The target is the ribosomal processing cysteine protease Prp from Tissierella: MIKIKLFSDSLGNIKSYDIKGHANFAPFGEDIVCAAISVLSQTTLMGLVEVLQLQRNEIFYKIDEDTGYLNVELKNVKNERVLEKTQILLQTFKLGIESIRENYPGNVKIEYRRCDR

The starting binder is a 124-residue nanobody: QVQLQESGGGLVQAGGSLRLSCAASGRTFRIVYMGWFRQAPGKEREFVATVRWKKDSTVYADFVKGRFTLSRDNAKNMVYLQMNSLKPEDTAVYYCGAEVVLLDGTFYSIYIYWGQGTQVTVSS

Backbone model:
């Protein structure tokens, strides 16, 4: 079971995501779901960092390969055009994990949380 | 492995200056972010200054207030932190941190490396 949390503000902007429950080695089939979520989540992070060139103070991330934990948070993104571009990436990520959950509902749980920031 | 080698720490009186240096070496990599963090006893490691390598743009923590200047040597994979007007509250272990992409066939992601730390002590 992979657990994903999405944190959004009152305007619907995704500000943070975290992912827990990567199995290091899972039965056949579960490896596919873990691989799909890992690629989506890592590619979204790389899009924020490498494509959008966020400053280090505009993003926080924590990666723990041993536990399969990933957390990514937008910080201090004051430019509205930059924020809008982050939402293209983050909303696409949301669509991707929701598509996987639809096809593998026993393997993925998504929690939608509100943050005030 | 990517290795970070720090130098330049020491003991200095308030108002004094120190210059920290850090070099990244080892496996084939490309730097994404590189800079300095610090940790005082009993506190969490906190951001001081980093450079976004490709843009050569620098951000500083609010407490720096123009007293520190981060610079880089792109050819040598080095960063320097010039610390002026030092205060006793700047006393901490200063860690060099590099966030890199590995170019040796490793999965495309950001990998984080830390130096061993260098002590900065500012006496009043």
């Amino acid at each position: 079971m992979i657990k994903i949390k999405l944190f959004s503000d009152s305007l619907g902007n995704i500000k943070s995501y975290d992912i827990k429950g990567h199995a290091n080695f899972a039965p056949f089939g579960e490896d596919i779901v873990c691989a799909a979520i890992s690629v989506l989540s890592q590619t979204t992070l790389m899009g924020l960092v490498e494509v959008l060139q966020l400053q280090r103070n505009e993003i926080f991330y924590k990666i723990d390969e041993d536990t399969g934990y990933l957390n990514v948070e937008l910080k201090n993104v004051k430019n509205e055009r930059v924020l809008e571009k982050t939402q293209i990436l983050l909303q696409t990520f949301k669509l991707g994990i929701e598509s996987i959950r639809e096809n593998y509902p026993g393997n993925v749980k998504i929690e939608y949380r509100r943050c005030d920031r | 492995q990517v290795q970070l080698q720090e130098s330049g720490g020491g003991l200095v009186q308030a108002g004094g200056s120190l210059r920290l240096s850090c070099a990244a070496s080892g496996r084939t990599f490309r730097i994404v972010y590189m800079g300095w963090f610090r940790q005082a006893p009993g506190k969490e490691r906190e951001f001081v200054a980093t450079v976004r390598w490709k843009k050569d743009s620098t951000v500083y923590a609010d407490f720096v207030k123009g007293r520190f200047t981060l610079s880089r040597d792109n050819a040598k994979n080095m960063v320097y932190l010039q610390m002026n007007s030092l205060k006793p509250e700047d006393t901490a272990v200063y860690y060099c941190g590099a966030e890199v992409v590995l170019l040796d066939g490793t999965f495309y992601s950001i990998y984080i490396y830390w130096g061993q730390g260098t002590q900065v002590t500012v006496s009043s």

The site on Prp includes a helical face bearing Gln42, Met46, Val49 and Glu50, a stretch from Gln53 to Asn57, and a strand carrying Tyr61. All three of the nanobody's binding loops, CDR1, CDR2 and CDR3, reach it. Residues are numbered sequentially along each chain, without an antibody scheme. The structures and outcomes here are a model's predictions, plausible but never checked by experiment. Each variant is compared with the parent, the best design up to that point.

The first substitution, T50P, replaces a CDR2 threonine that rests against the target's Arg56. The score is essentially unchanged, and the parent stays. Proline touches the same arginine, suggesting that the threonine hydroxyl contributes little.

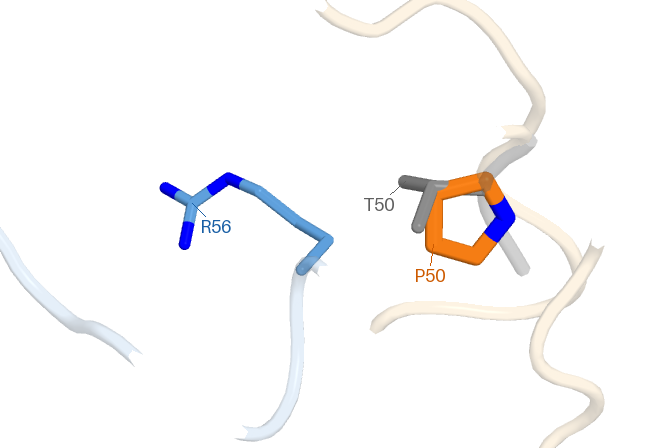
T50P beside the target's Arg56, with the old side chain gray, the new one orange and target residues blue. Each close-up shows one of several predicted models, with close polar atoms joined by dashes; the discussion ignores those that don't recur across predictions.

E99D shortens a CDR3 glutamate that forms a salt bridge with the target's Arg56 and a hydrogen bond with its Tyr61. Computed binding goes up, and this becomes the parent. Aspartate keeps both interactions and also packs against Tyr61. The shorter, less flexible side chain may hold the same charge in a snugger fit.

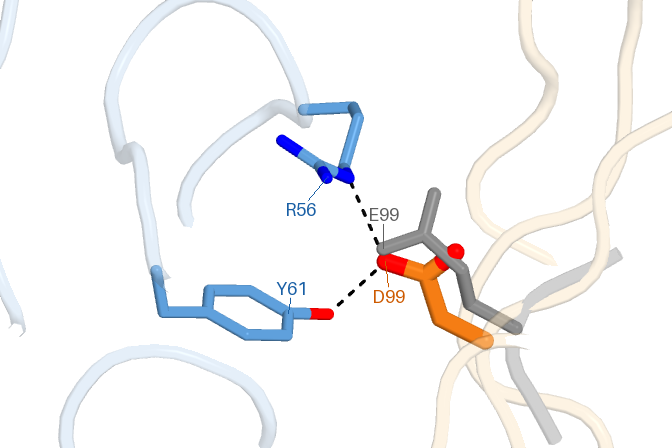
E99D with the target's Arg56 and Tyr61.

K55S + I110K changes a CDR2 lysine lying against the target's Gln53 and a CDR3 isoleucine nestled among its Leu45, Met46, Val49 and Tyr61. The variant is far inferior by the score. The model cannot place it reliably, so its contacts are unknown. Burying a charge in that hydrophobic patch is the likely problem, though neither substitution is tested alone.

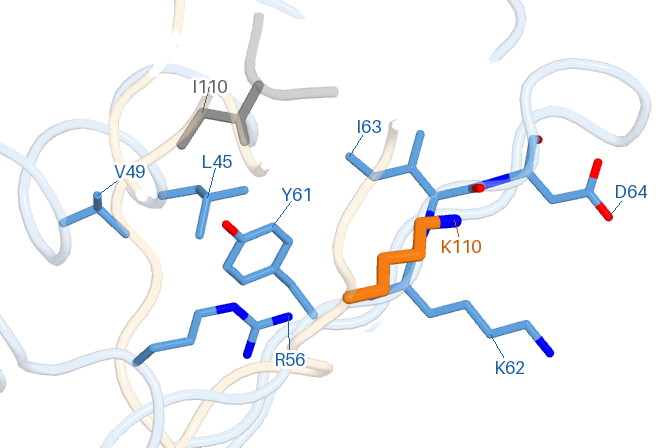
I110K superimposed on the parent's pose, near the target's Leu45, Val49 and Tyr61.

In CDR2, R52H replaces an arginine that pairs with the target's Glu50, touches Gln53 and hydrogen-bonds to the Val49 backbone. Computed binding rises sharply, making this the new parent. Histidine gives up the salt bridge but keeps the other two contacts, while the binder's Ile110 shifts from Val49 toward Ile63. A compact ring may supply the backbone bond more economically, and Glu50 still has a partner in the binder's Arg30.

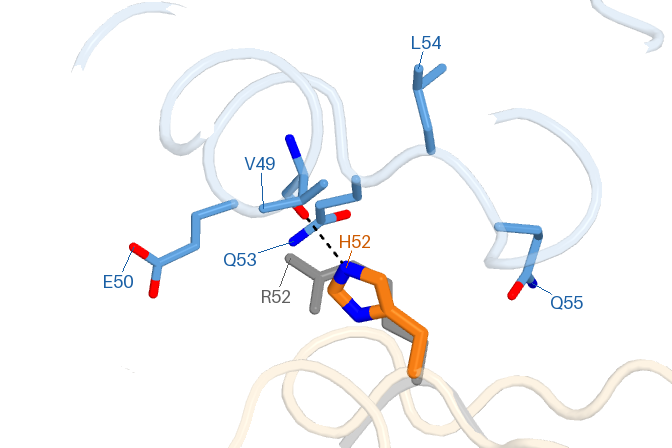
R52H with the target's Val49, Glu50 and Gln53.

I110M + Y111R alters neighbors in CDR3. The isoleucine sits in the hydrophobic patch, its backbone bonded to the target's Gln42, and the tyrosine touches and hydrogen-bonds to the target's Glu65. The pair is superior by the score and is carried forward. Methionine keeps the backbone bond and trades Ile63 for Val49, while arginine lies against Glu65 without a salt bridge. Flexible packing or the added positive charge could help, but their shares cannot be separated.

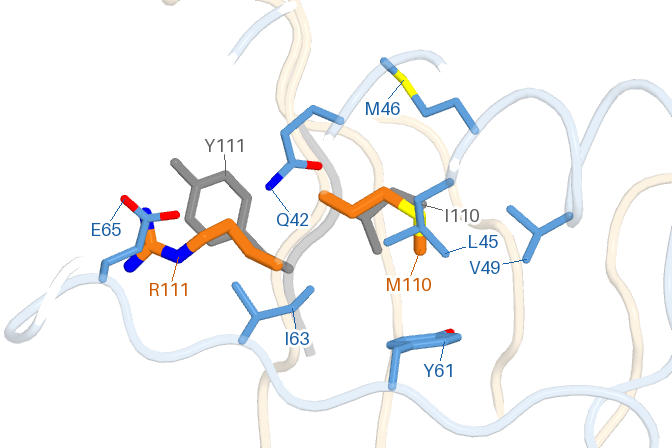
I110M + Y111R with the target's Gln42, Met46, Val49, Tyr61 and Glu65.

Y108F removes the hydroxyl from a CDR3 tyrosine that leans on the target's Met46. Computed binding goes down. The ring still meets Met46, but the binder's Phe107 loses touch with the target's Ser38. The hydroxyl had no identified target partner, so the contacts do not fully explain the loss.

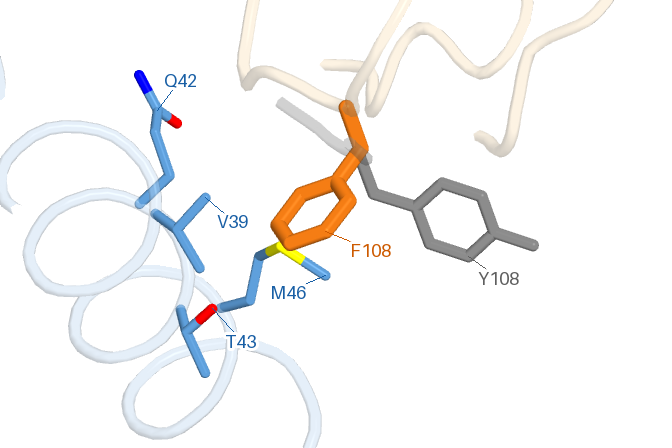
Y108F near the target's Gln42 and Met46.

Y33K replaces a CDR1 tyrosine that packs against the target's Val49, Gln55, Arg56 and Tyr61 and hydrogen-bonds to its Leu54 backbone. The result is far inferior by the score. Lysine only grazes these residues, and the binder's Asp99 loses its salt bridge to Arg56. A slender, positive chain probably fills the space poorly and disturbs the nearby charge pair.

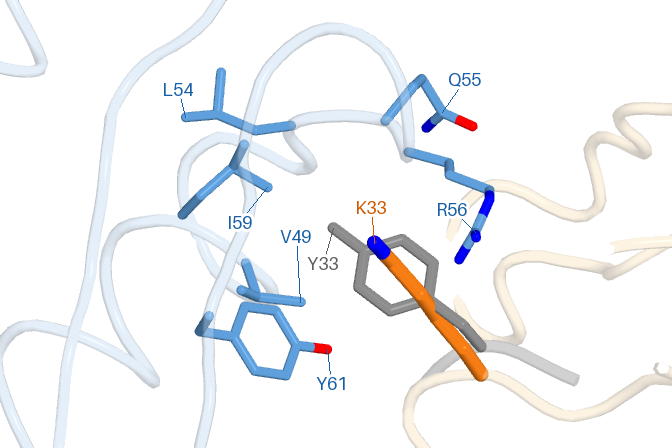
Y33K among the target's Val49, Leu54, Arg56 and Tyr61.

Y33W + F107E enlarges that same tyrosine and puts an acid in place of a CDR3 phenylalanine resting on the target's Ser38 and Val39. Computed binding falls steeply. Tryptophan reaches the target's Ile59 but loses Tyr61 and the Leu54 bond, and glutamate finds no lasting contact. Either change could be costly, since each gives up part of the interface.

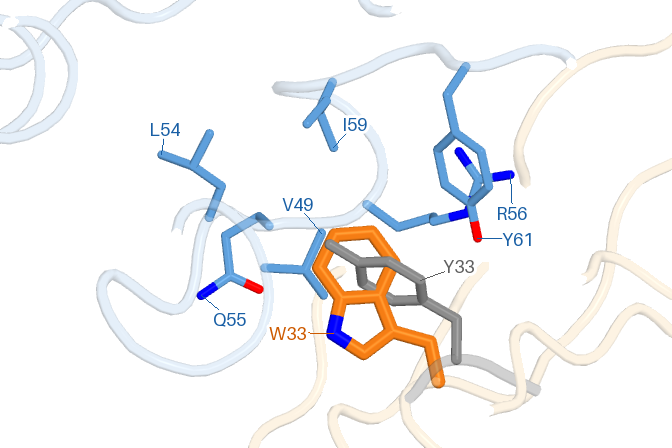
Y33W with the target's Leu54, Ile59 and Tyr61.

R111M removes the charge from the CDR3 residue lying against the target's Glu65. The score holds about level, so arginine stays. Methionine makes the same contact, which suggests that a positive charge is not essential here.

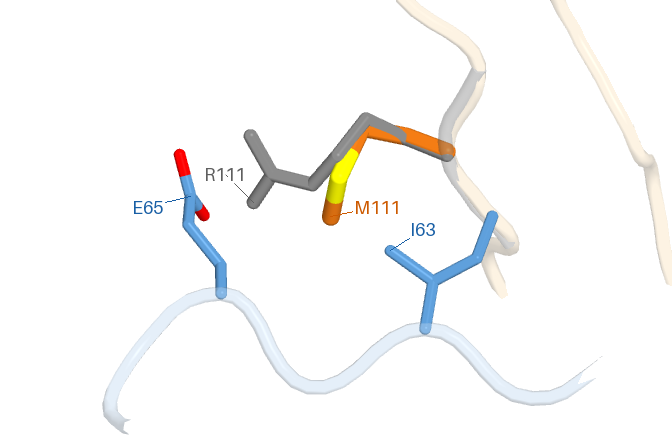
R111M beside the target's Ile63 and Glu65.

F107I puts a branched side chain where the binder's phenylalanine covers the target's Ser38 and Val39. Computed binding hardly moves, and the parent is retained. Isoleucine covers both residues, so a nonpolar group seems sufficient without an aromatic ring.

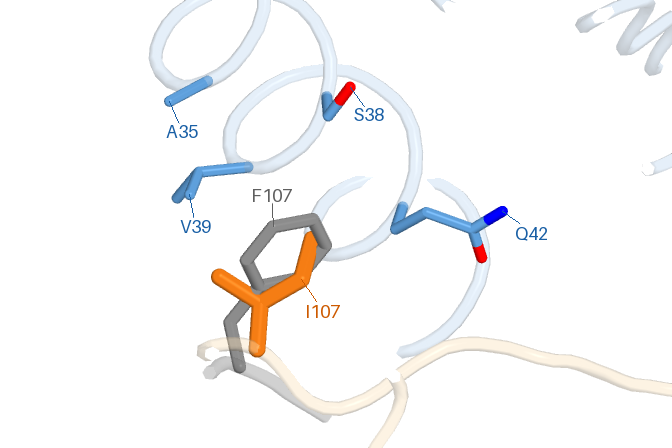
F107I with the target's Ser38 and Val39.

Further along CDR3, I112T replaces an isoleucine packed against the target's Tyr61. This variant is inferior by the score. Threonine scarcely reaches the ring, and being smaller and more polar, it probably leaves that surface less well covered.

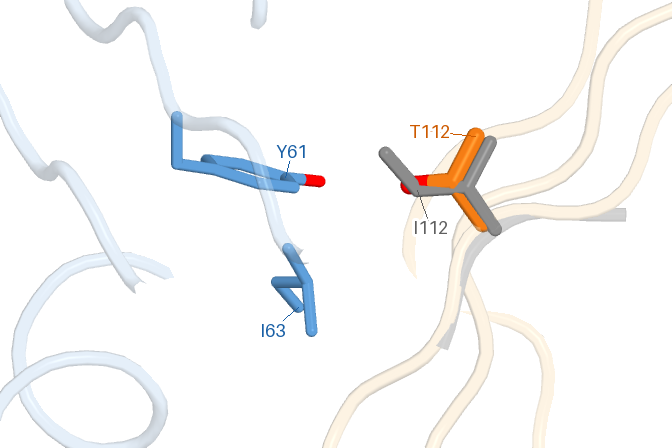
I112T near the target's Tyr61 and Ile63.

Y33W + K55T changes the binder's tyrosine that bonds to the Leu54 backbone, along with its lysine beside the target's Gln53. Computed binding goes down. Threonine preserves the Gln53 contact, whereas tryptophan again loses both the backbone bond and Tyr61. That makes tryptophan the likelier cause. The drop is smaller than with Y33W + F107E, hinting that the glutamate carried its own cost.

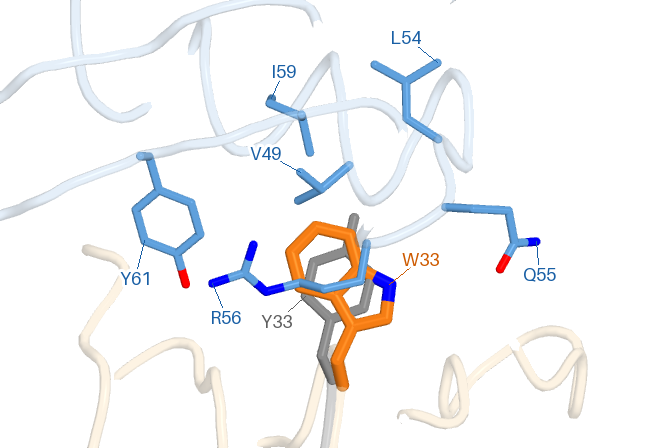
Y33W among the target's Val49, Leu54, Ile59 and Tyr61.

F107P + I112T replaces the CDR3 residues that cover the target's Ser38 and Val39 on one side and Tyr61 on the other. By the score, the pair is far inferior. Proline keeps only Val39, threonine again just brushes Tyr61, and the binder's Ser109 comes away from Gln42. The loss exceeds that of I112T alone, so proline appears to add a penalty, perhaps by constraining the loop.

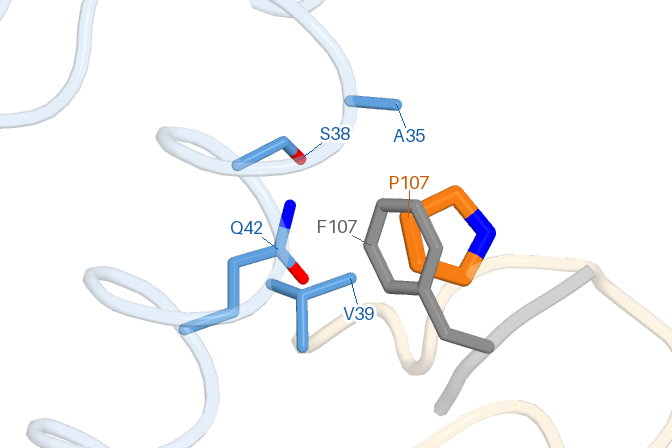
F107P near the target's Ser38, Val39 and Gln42.

Y33L + D99L puts leucines in place of the two binder residues that together engage the target's Arg56 and Tyr61. Computed binding drops a long way. Both leucines touch Val49 and Tyr61, but the salt bridge and the hydrogen bonds to Leu54 and Tyr61 disappear. Arg56 now meets the binder's framework residues Phe37 and Phe47. Nonpolar contact apparently cannot make up for the lost polar partners.

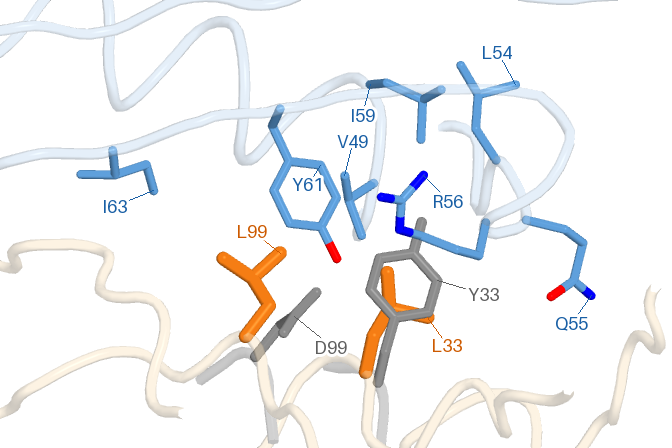
Y33L + D99L with the target's Val49, Leu54, Arg56 and Tyr61.

K55R + M110I changes the CDR2 lysine beside the target's Gln53 and the CDR3 methionine in the hydrophobic patch. The score is about the same, and neither is adopted. Arginine adds a hydrogen bond to the Gln53 backbone and touches Gln55, while isoleucine exchanges Val49 for Ile63. Both may be neutral, or their effects may cancel.

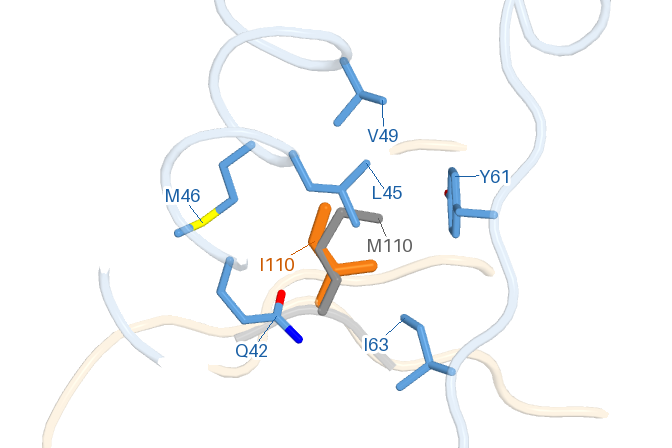
M110I among the target's Leu45, Met46, Val49, Tyr61 and Ile63.

D99Y replaces the binder's aspartate that pairs with the target's Arg56 and hydrogen-bonds to Tyr61. Computed binding goes down heavily. Tyrosine hydrogen-bonds to Arg56 and touches Tyr61, but the salt bridge and the bond to Tyr61 are gone. A bulky, neutral ring seems a poor substitute for a small acid here.

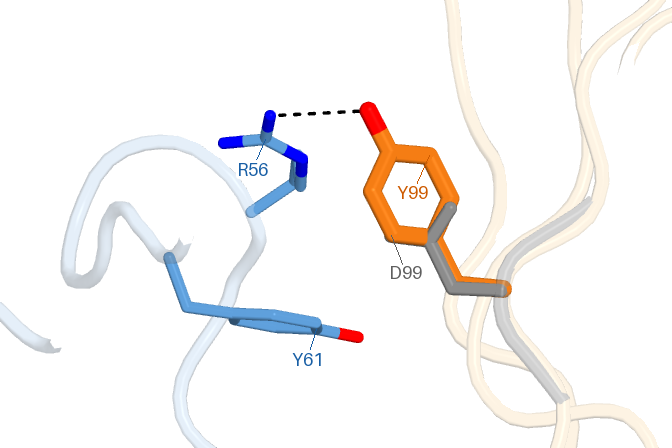
D99Y with the target's Arg56 and Tyr61.

The best design carries R52H + E99D + I110M + Y111R. It is far superior to the start by the score, and its interface is predicted with confidence: QVQLQESGGGLVQAGGSLRLSCAASGRTFRIVYMGWFRQAPGKEREFVATVHWKKDSTVYADFVKGRFTLSRDNAKNMVYLQMNSLKPEDTAVYYCGADVVLLDGTFYSMRIYWGQGTQVTVSS

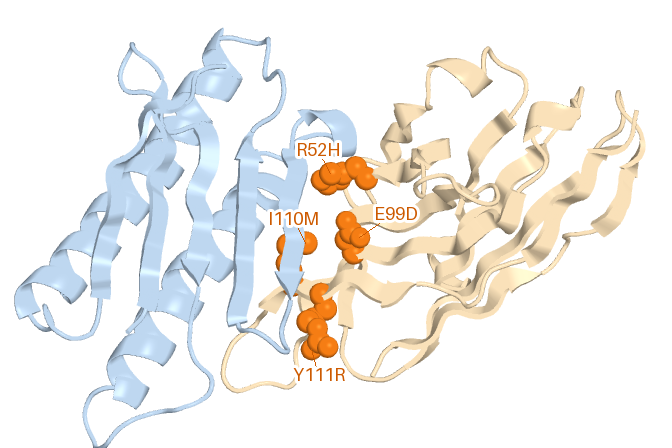
The final complex, with the target pale blue, the binder pale orange and side chains that differ from the start shown as orange spheres.

The predictions favor a binder that combines precise polar contacts with good hydrophobic cover. Binder position 33 prefers tyrosine, which packs around the target's Arg56 and Tyr61 while bonding to the Leu54 backbone. Position 99 needs an acid for Arg56, preferably aspartate. At 52, histidine is favored over arginine, despite the lost salt bridge.

In CDR3, the model favors methionine or isoleucine at 110 for the patch around the target's Leu45 and Met46, isoleucine at 112 against Tyr61, tyrosine at 108, and phenylalanine or isoleucine at 107. Positions 50, 55 and 111 appear more forgiving. The changes to avoid are replacing Tyr33, removing the charge at 99 and putting a small polar residue at 112. Lysine at 110 and glutamate or proline at 107 also look unfavorable, although each appears only alongside another substitution.